# Designing a minibinder for a plasmid stabilization system protein

The target was a plasmid stabilization system protein from the Terrabacteria group.

Target sequence: MNKPKYNLSFLPIFQEDLYEVTYYITNALKNPGAAHRLLDDIEFAISKRLEMPLSFPKYQSSKLRKQVYYRINVRNFSIFYVVIGNTMEVRRLLYAKKNIDELLK

Starting binder sequence: MNKKLKKFAQILFQIVVSYVFEKRGIKFDEEINKIINDLYEAAEEEFEKKVEKSEDSENNNKSVQDLFNLRRTLKKKVEEVVEELKKKKKK

Here is the predicted structure of the unmutated complex.
């Protein structure tokens, strides 16, 4: 029996989210060390979740959605993804205190 | 699209150099600054070539993975420069 691995995909808006957070920490907070460590934590968290992306609780949303969302917490941020077929599609990186349901589609 | 990735690559390089130099206690001088600028220019050219090859995929689904890989490669290259600088100062 073959055990299929999941493919990893990112939406373009996730790249924008990641850039915005990275830029803010580096240039507004003047803390490139913290930005470096956050990027390490994000990459590790995504790669770890990719091993079994469906084995975690579904994100409970107050809105009707076409896709079931999953949430990864990294420091003060949340990474949101969906699973479509064998692809883990990473969609957003959001500050945890934002109104997440308004920012997710 | 390439403009956004280029901007991201630039900040990733800034972050990596700052992080490694702070961790290793490297102080900037004119010679070291020149070495780092040469490294930056070479790394930017390699990344731009990689992005151009992936332009056939308009979705840019690989672009974040390319950025993660770039950061890892940049860290390795900056660490190698630091190791060489430390060897030259030991006699």
């Amino acid at each position: 029996m073959n055990k299929p691995k999941y493919n990893l995909s990112f939406l373009p808006i996730f790249q924008e989210d990641l850039y915005e957070v990275t830029y803010y920490i580096t240039n507004a907070l003047k803390n490139p060390g913290a930005a470096h460590r956050l990027l390490d934590d994000i990459e590790f968290a995504i790669s770890k979740r990719l091993e079994m992306p469906l084995s975690f609780p579904k994100y409970q949303s107050s809105k009707l959605r076409k896709q079931v969302y999953y949430r990864i917490n990294v420091r003060n941020f949340s990474i949101f993804y969906v699973v479509i077929g064998n692809t883990m599609e990473v969609r957003r990186l959001l500050y945890a205190k934002k109104n997440i349901d308004e920012l997710l589609k | 699209m390439n403009k956004k990735l280029k901007k991201f690559a630039q900040i990733l390089f800034q972050i990596v150099v700052s992080y490694v130099f702070e961790k290793r206690g490297i102080k900037f001088d004119e010679e070291i600054n020149k070495i780092i600028n040469d490294l930056y220019e070479a790394a930017e050219e390699e990344f731009e070539k990689k992005v151009e090859k992936s332009e056939d995929s308009e979705n840019n689904n690989k672009s974040v993975q390319d950025l993660f890989n770039l950061r890892r490669t940049l860290k390795k290259k900056v660490e190698e420069v630091v190791e060489e600088l430390k060897k030259k100062k030991k006699k």

All structures and outcomes were computed predictions; none was measured in a laboratory.

## 1. K4->R and N59->Q

The binder swaps K4->R, in helix 1, and N59->Q, in a loop, were predicted to weaken binding greatly. Arginine kept the lysine's salt bridge to target E16 and also rested against it, while position 59 made no lasting contact in either form. Binder I11 lost touch with target T22, but these small changes hardly explained so large a drop. The starting design remained the incumbent, the best so far.

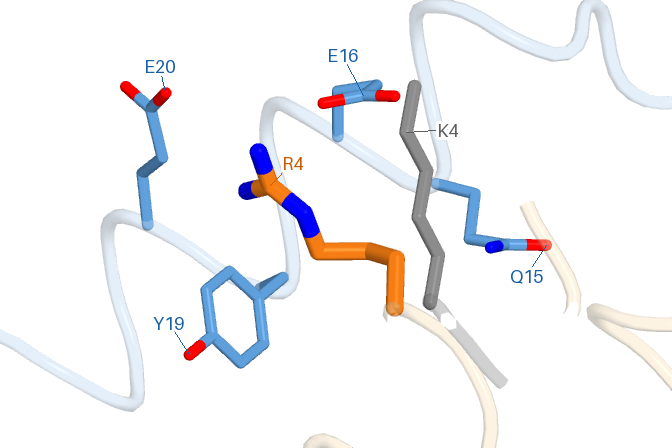
K4->R beside target Q15, E16, Y19 and E20, with the old side chain gray, the new one orange and target residues blue. Each close-up shows one of several predicted models, with close polar atoms joined by dashes; only those that persist from model to model count as bonds in the text.

## 2. L12->Y and Y19->A

With L12->Y and Y19->A in helix 1, the design was predicted to bind far worse. Binder L12 had only grazed target L39, whereas binder Y19 had lain against target H36. The new complex could not be modelled reliably, so either crowding at position 12 or the missing ring at 19 could have been responsible.

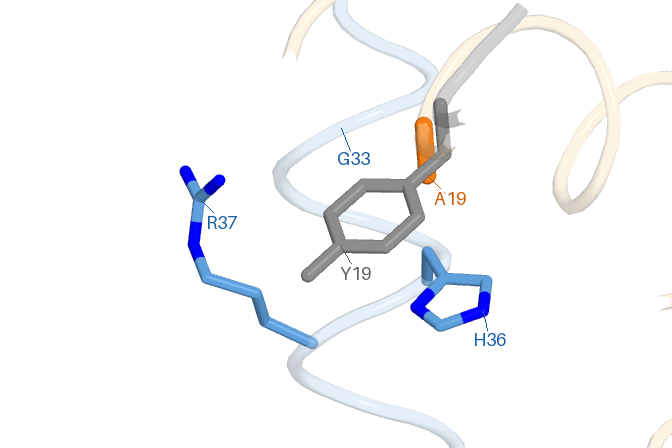
Y19->A near target G33, H36 and R37.

## 3. N2->S and N61->S

Swapping N2->S in a loop and N61->S in helix 3 was predicted to strengthen binding. Binder N61 had merely brushed target S9 and F10. The shorter serine settled against S9 and hydrogen-bonded to the backbone of target L8 and F10, although binder K75 lost its packing with target H36.

A small hydroxyl side chain can fit close to a strand's exposed backbone. Since position 2 had no stable contact, S61 was the likelier contributor. Both swaps entered the incumbent.

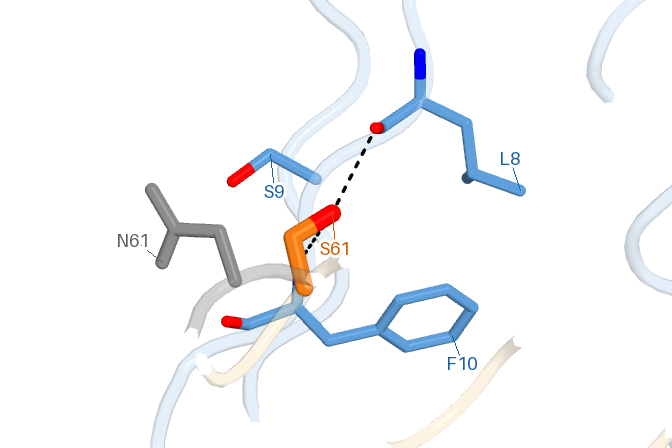
N61->S alongside target L8, S9 and F10.

## 4. K4->D and Y19->D

The design carrying K4->D and Y19->D was much less likely to bind, by the model. Binder position 4 lost its salt bridge to target E16, as expected when an acid faces another acid. Binder D19 stayed against target H36, hydrogen-bonded to it and formed a salt bridge with target R37. These new polar contacts apparently could not repay the loss of the lysine, the aromatic ring or both.

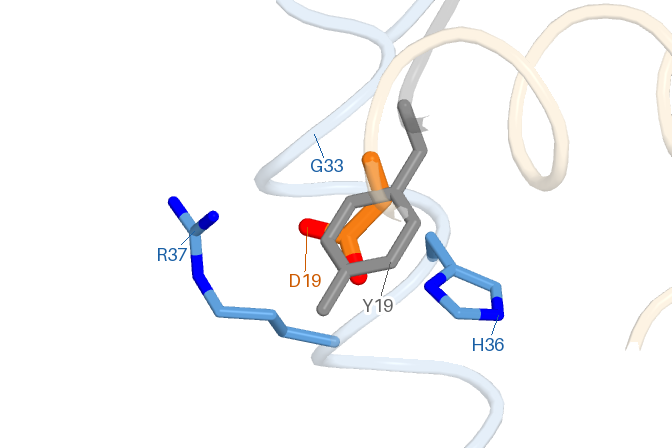
Y19->D with target G33, H36 and R37.

## 5. K7->R and I11->V

The helix 1 swaps K7->R and I11->V left predicted binding about the same. Binder R7 preserved the contact with target Y19 and added a salt bridge to target E16. Binder I11 had spanned target Y19, T22, Y23 and T26, but the smaller valine reached only Y23, and binder I15 slipped from target P32. Better charge pairing may have offset poorer packing. Neither swap was kept.

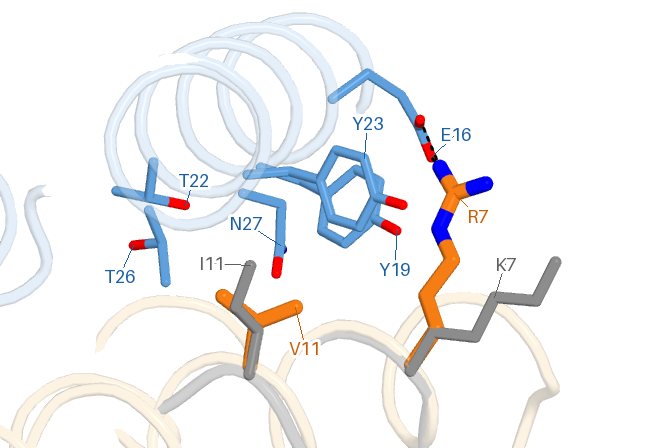
I11->V and K7->R facing target E16, Y19, T22, Y23, T26 and N27.

## 6. L5->Q, Y19->S and N60->Q

Together, L5->Q, Y19->S and N60->Q were expected to reduce affinity sharply. In the incumbent, binder L5 skimmed target Q15, binder Y19 covered target H36, and N60 in binder helix 3 leaned on target P12. No dependable arrangement emerged for the new design. Losing the ring at 19 was a plausible cause, though the other swaps could not be cleared.

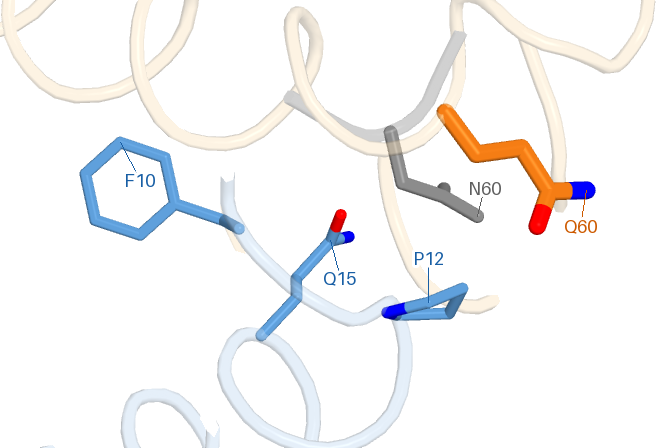
N60->Q near target F10, P12 and Q15.

## 7. F8->M, I15->H and S61->A

Combining F8->M, I15->H and S61->A gave a design predicted to bind much worse, with no trustworthy placement on the target. Binder F8 had rested on target Q15, L18 and Y19, and binder I15 on target T26, P32, A35 and H36. Each swap had a possible cost: methionine lacked the flat ring, histidine brought polarity into a packed site, and alanine removed the hydroxyl suited to the target's strand.

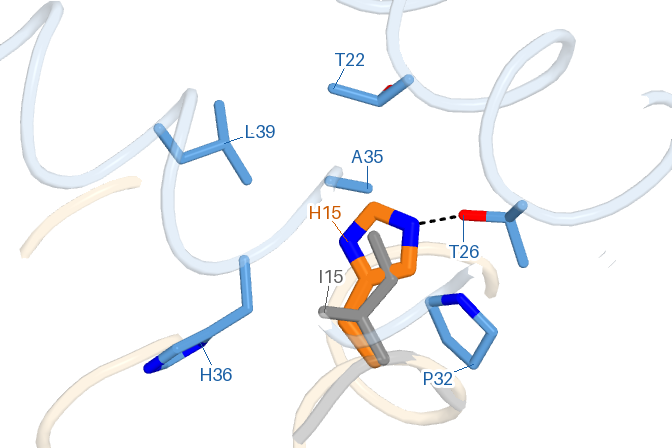
I15->H among target T22, T26, P32, A35, H36 and L39.

## 8. L5->Y, F8->N and K75->A

A large loss of affinity was predicted for L5->Y, F8->N and K75->A. Binder L5 and K75 had made only glancing contact with target Q15 and H36, respectively. Suspicion therefore fell on position 8, where a small amide would poorly replace a ring set against target L18 and Y19. The modelled complex was too uncertain to confirm this.

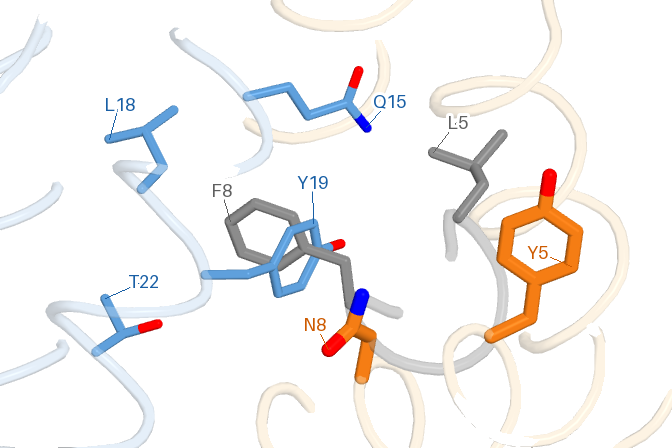
F8->N and L5->Y opposite target Q15, L18, Y19 and T22.

## 9. L5->K and F68->H

By the model, L5->K and F68->H made binding far less likely. Binder L5 had been peripheral, but F68 in helix 3 had sat against target F10, L18 and E43. The new contacts could not be established. Histidine, though aromatic, is smaller and more polar than phenylalanine, and probably suited this largely hydrophobic patch less well.

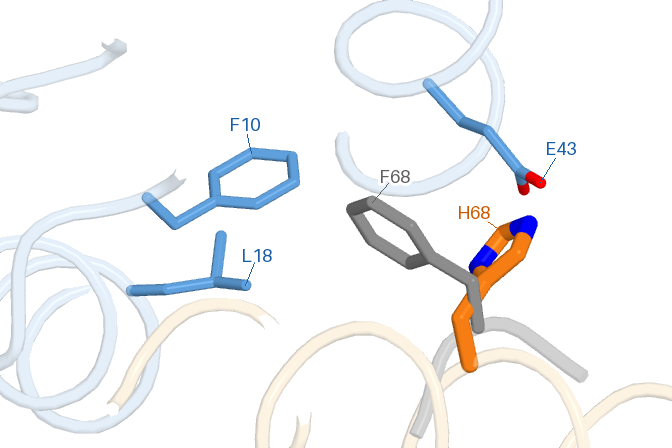
F68->H, laid onto the earlier design's pose, with target F10, L18 and E43.

## 10. N60->P and F68->L

The design with N60->P and F68->L, both in helix 3, was predicted to bind worse. Proline maintained the contact with target P12. Leucine, however, touched only target E43, giving up target F10 and L18. This suggested that position 68 needed reach as well as hydrophobicity, although proline's constraint on the backbone might also have mattered.

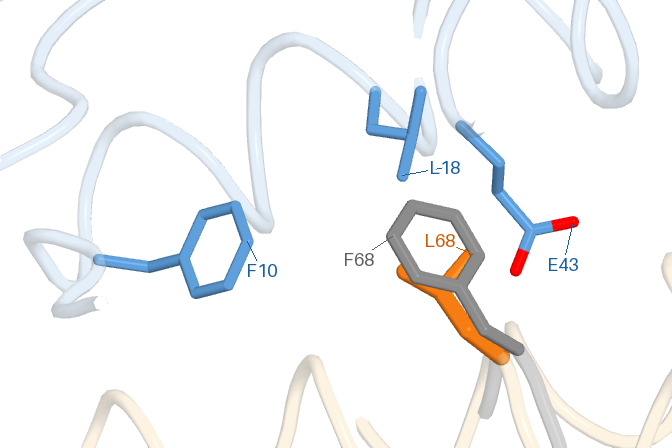
F68->L beside target F10, L18 and E43.

## 11. V64->A and R71->A

The helix 3 swaps V64->A and R71->A were predicted to weaken binding severely. Binder V64 had nestled against target F10, F14 and Q15, while binder R71 had lain along target L39 and D40 and formed salt bridges with D40 and E43. Alanine offered neither the bulk nor the charge, and the binder could no longer be positioned with confidence. Either loss might have sufficed.

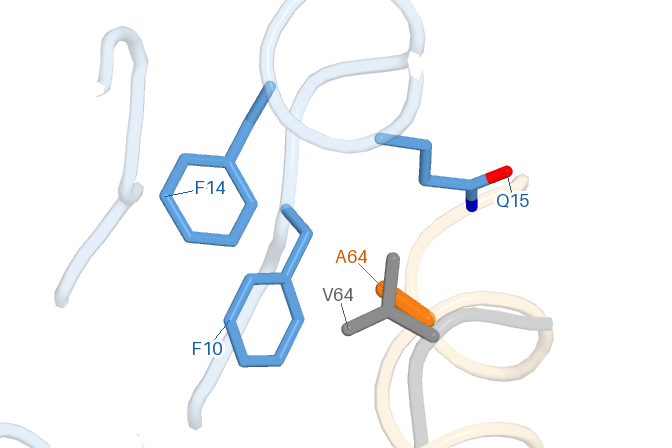
V64->A next to target F10, F14 and Q15.

## 12. K4->Y and I15->Q

After K4->Y and I15->Q, expected affinity fell steeply, and the binding geometry was left unresolved. Tyrosine lacked the charge that had paired binder K4 with target E16. Glutamine put an amide where binder I15 had fitted among target T26, P32, A35 and H36. Like design 7, this hinted that position 15 needed a nonpolar side chain, without isolating it.

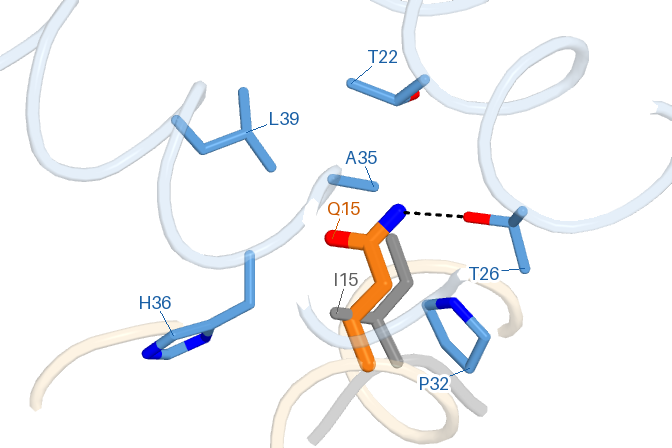
I15->Q amid target T22, T26, P32, A35, H36 and L39.

## 13. K7->I, S18->D and Y19->R

Introducing K7->I, S18->D and Y19->R into helix 1 made the design far less likely to bind, by the model. The original residues had met target Y19, P32 and H36, respectively; their replacements could not be placed reliably. Aspartate may have been a poor neighbour for the target's proline, and arginine may have been repelled by target R37.

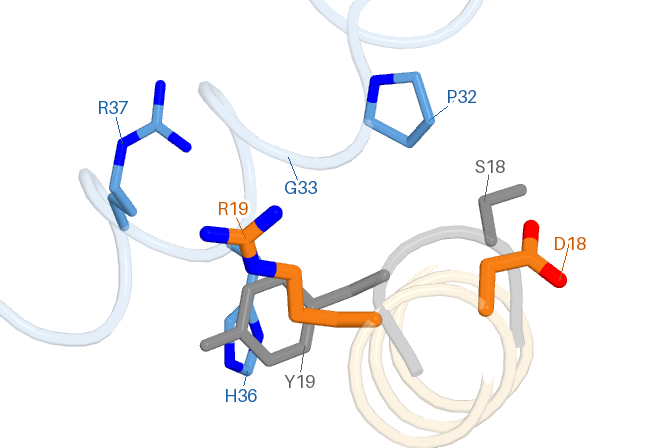
Y19->R and S18->D near target P32, G33, H36 and R37.

## 14. L5->A and R72->W

The design bearing L5->A and R72->W was predicted to bind far worse, and yielded no convincing complex. Binder L5 had scarcely reached target Q15, whereas R72 in binder helix 3 had formed a salt bridge with target E43. A bulky, mostly nonpolar tryptophan was probably an awkward partner for that carboxylate.

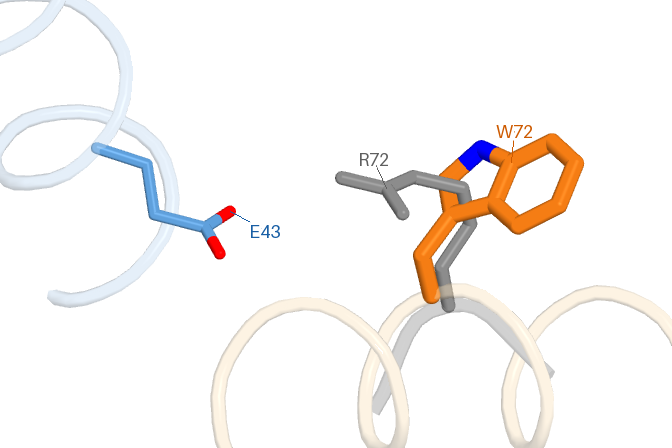
R72->W opposite target E43.

## 15. Y19->F, V64->F and R72->H

The swaps Y19->F, V64->F and R72->H were expected to enhance affinity. Binder F19 retained target H36 and added G33, suggesting that the ring mattered more than the hydroxyl. Binder F64 kept valine's contacts with target F10, F14 and Q15 and extended to L18, plausibly filling the hydrophobic patch better. Binder H72 replaced the salt bridge to target E43 with a hydrogen bond and packing.

Elsewhere, binder L12 and I15 gained target L39, and binder N60 traded target P12 for a hydrogen bond to Q15. Binder F8 lost target Q15, and binder I15 lost target P32. No swap could be credited alone, and all three joined the incumbent.

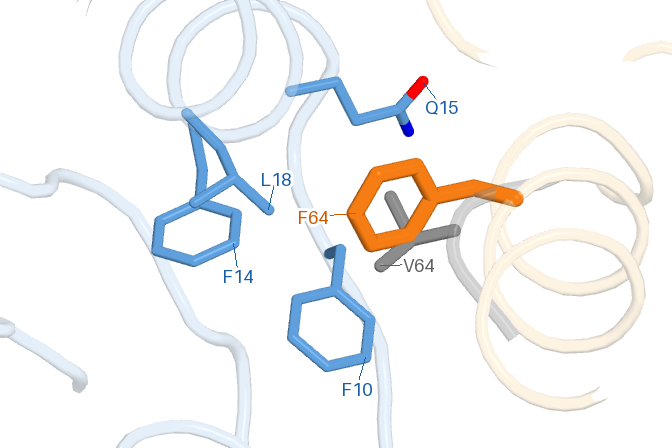
V64->F with target F10, F14, Q15 and L18.

## 16. F19->Y and R71->M

Making F19->Y and R71->M was predicted to weaken binding greatly, leaving no credible bound arrangement. Binder F19 had contacted target G33 and H36, but earlier incumbents had tolerated tyrosine there, which pointed toward position 71. Methionine might have mimicked arginine's packing against target L39, but not its hydrogen bond to that residue's backbone or its salt bridges with target D40 and E43. The incumbent stood.

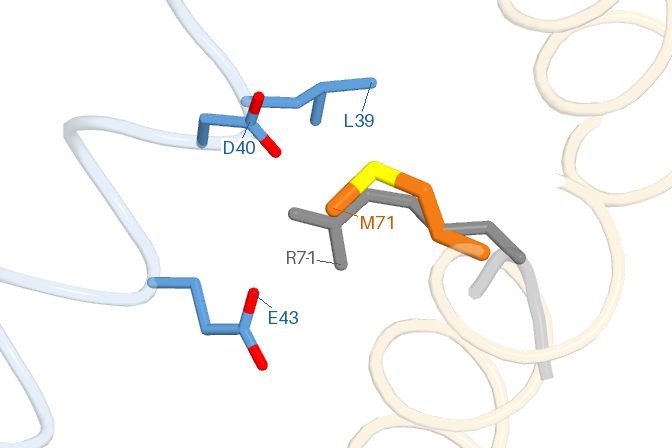
R71->M beside target L39, D40 and E43.

## 17. L5->N and S18->G

With L5->N and S18->G in helix 1, the design was predicted to bind better. Asparagine hydrogen-bonded to target Q15, which leucine had only brushed, while glycine gave up most of serine's contact with target P32. Binder K4 exchanged its salt bridge to target E16 for a hydrogen bond and packing with Q15, and binder F8 regained Q15. Binder L12 lost target L39, and binder N60 lost its hydrogen bond to target Q15.

Closer polar pairing around target Q15 may have explained the gain, though neither swap was tested alone. Both were kept.

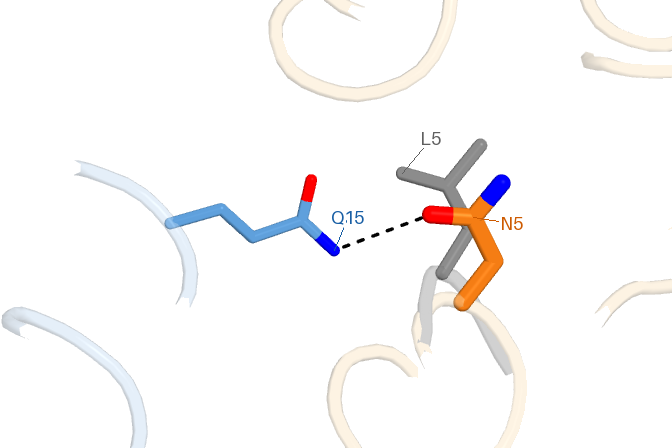
L5->N next to target Q15.

## What the target wants from a binder

Design 17 was the best overall and was predicted to bind far better than the start, with a confidently modelled interface. It carried N2->S, L5->N, S18->G, Y19->F, N61->S, V64->F and R72->H.

Final binder sequence: MSKKNKKFAQILFQIVVGFVFEKRGIKFDEEINKIINDLYEAAEEEFEKKVEKSEDSENNSKSFQDLFNLRHTLKKKVEEVVEELKKKKKK

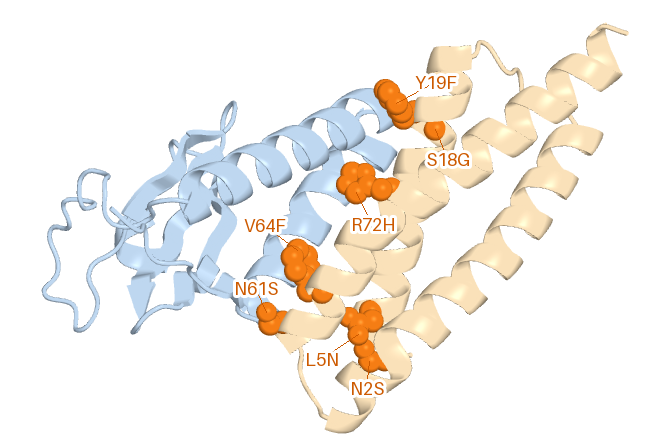
The final complex, with the target pale blue, the binder pale orange and side chains that differ from the start as orange spheres.

The predictions favored a hydrophobic face built from two binder helices. In helix 1, this meant an aromatic F8 against target L18 and Y19, branched nonpolar I11 and I15 around target T22 and T26, and a ring at 19 against target H36. In helix 3, it meant phenylalanines at 64 and 68, together covering target F10, F14, L18 and L39.

Around that face, they favored matched polar groups on the binder: K4 and N5 for target Q15, a small hydroxyl at 61 for the target's strand backbone, a positive R71 for target D40 and E43, and histidine or arginine at 72 for E43.

Because swaps always came in groups, these preferences remained inferences. On that evidence, the changes to avoid were small or strongly polar replacements at binder positions 8, 15, 19 and 68, an acid at 4, an uncharged residue at 71 and tryptophan at 72.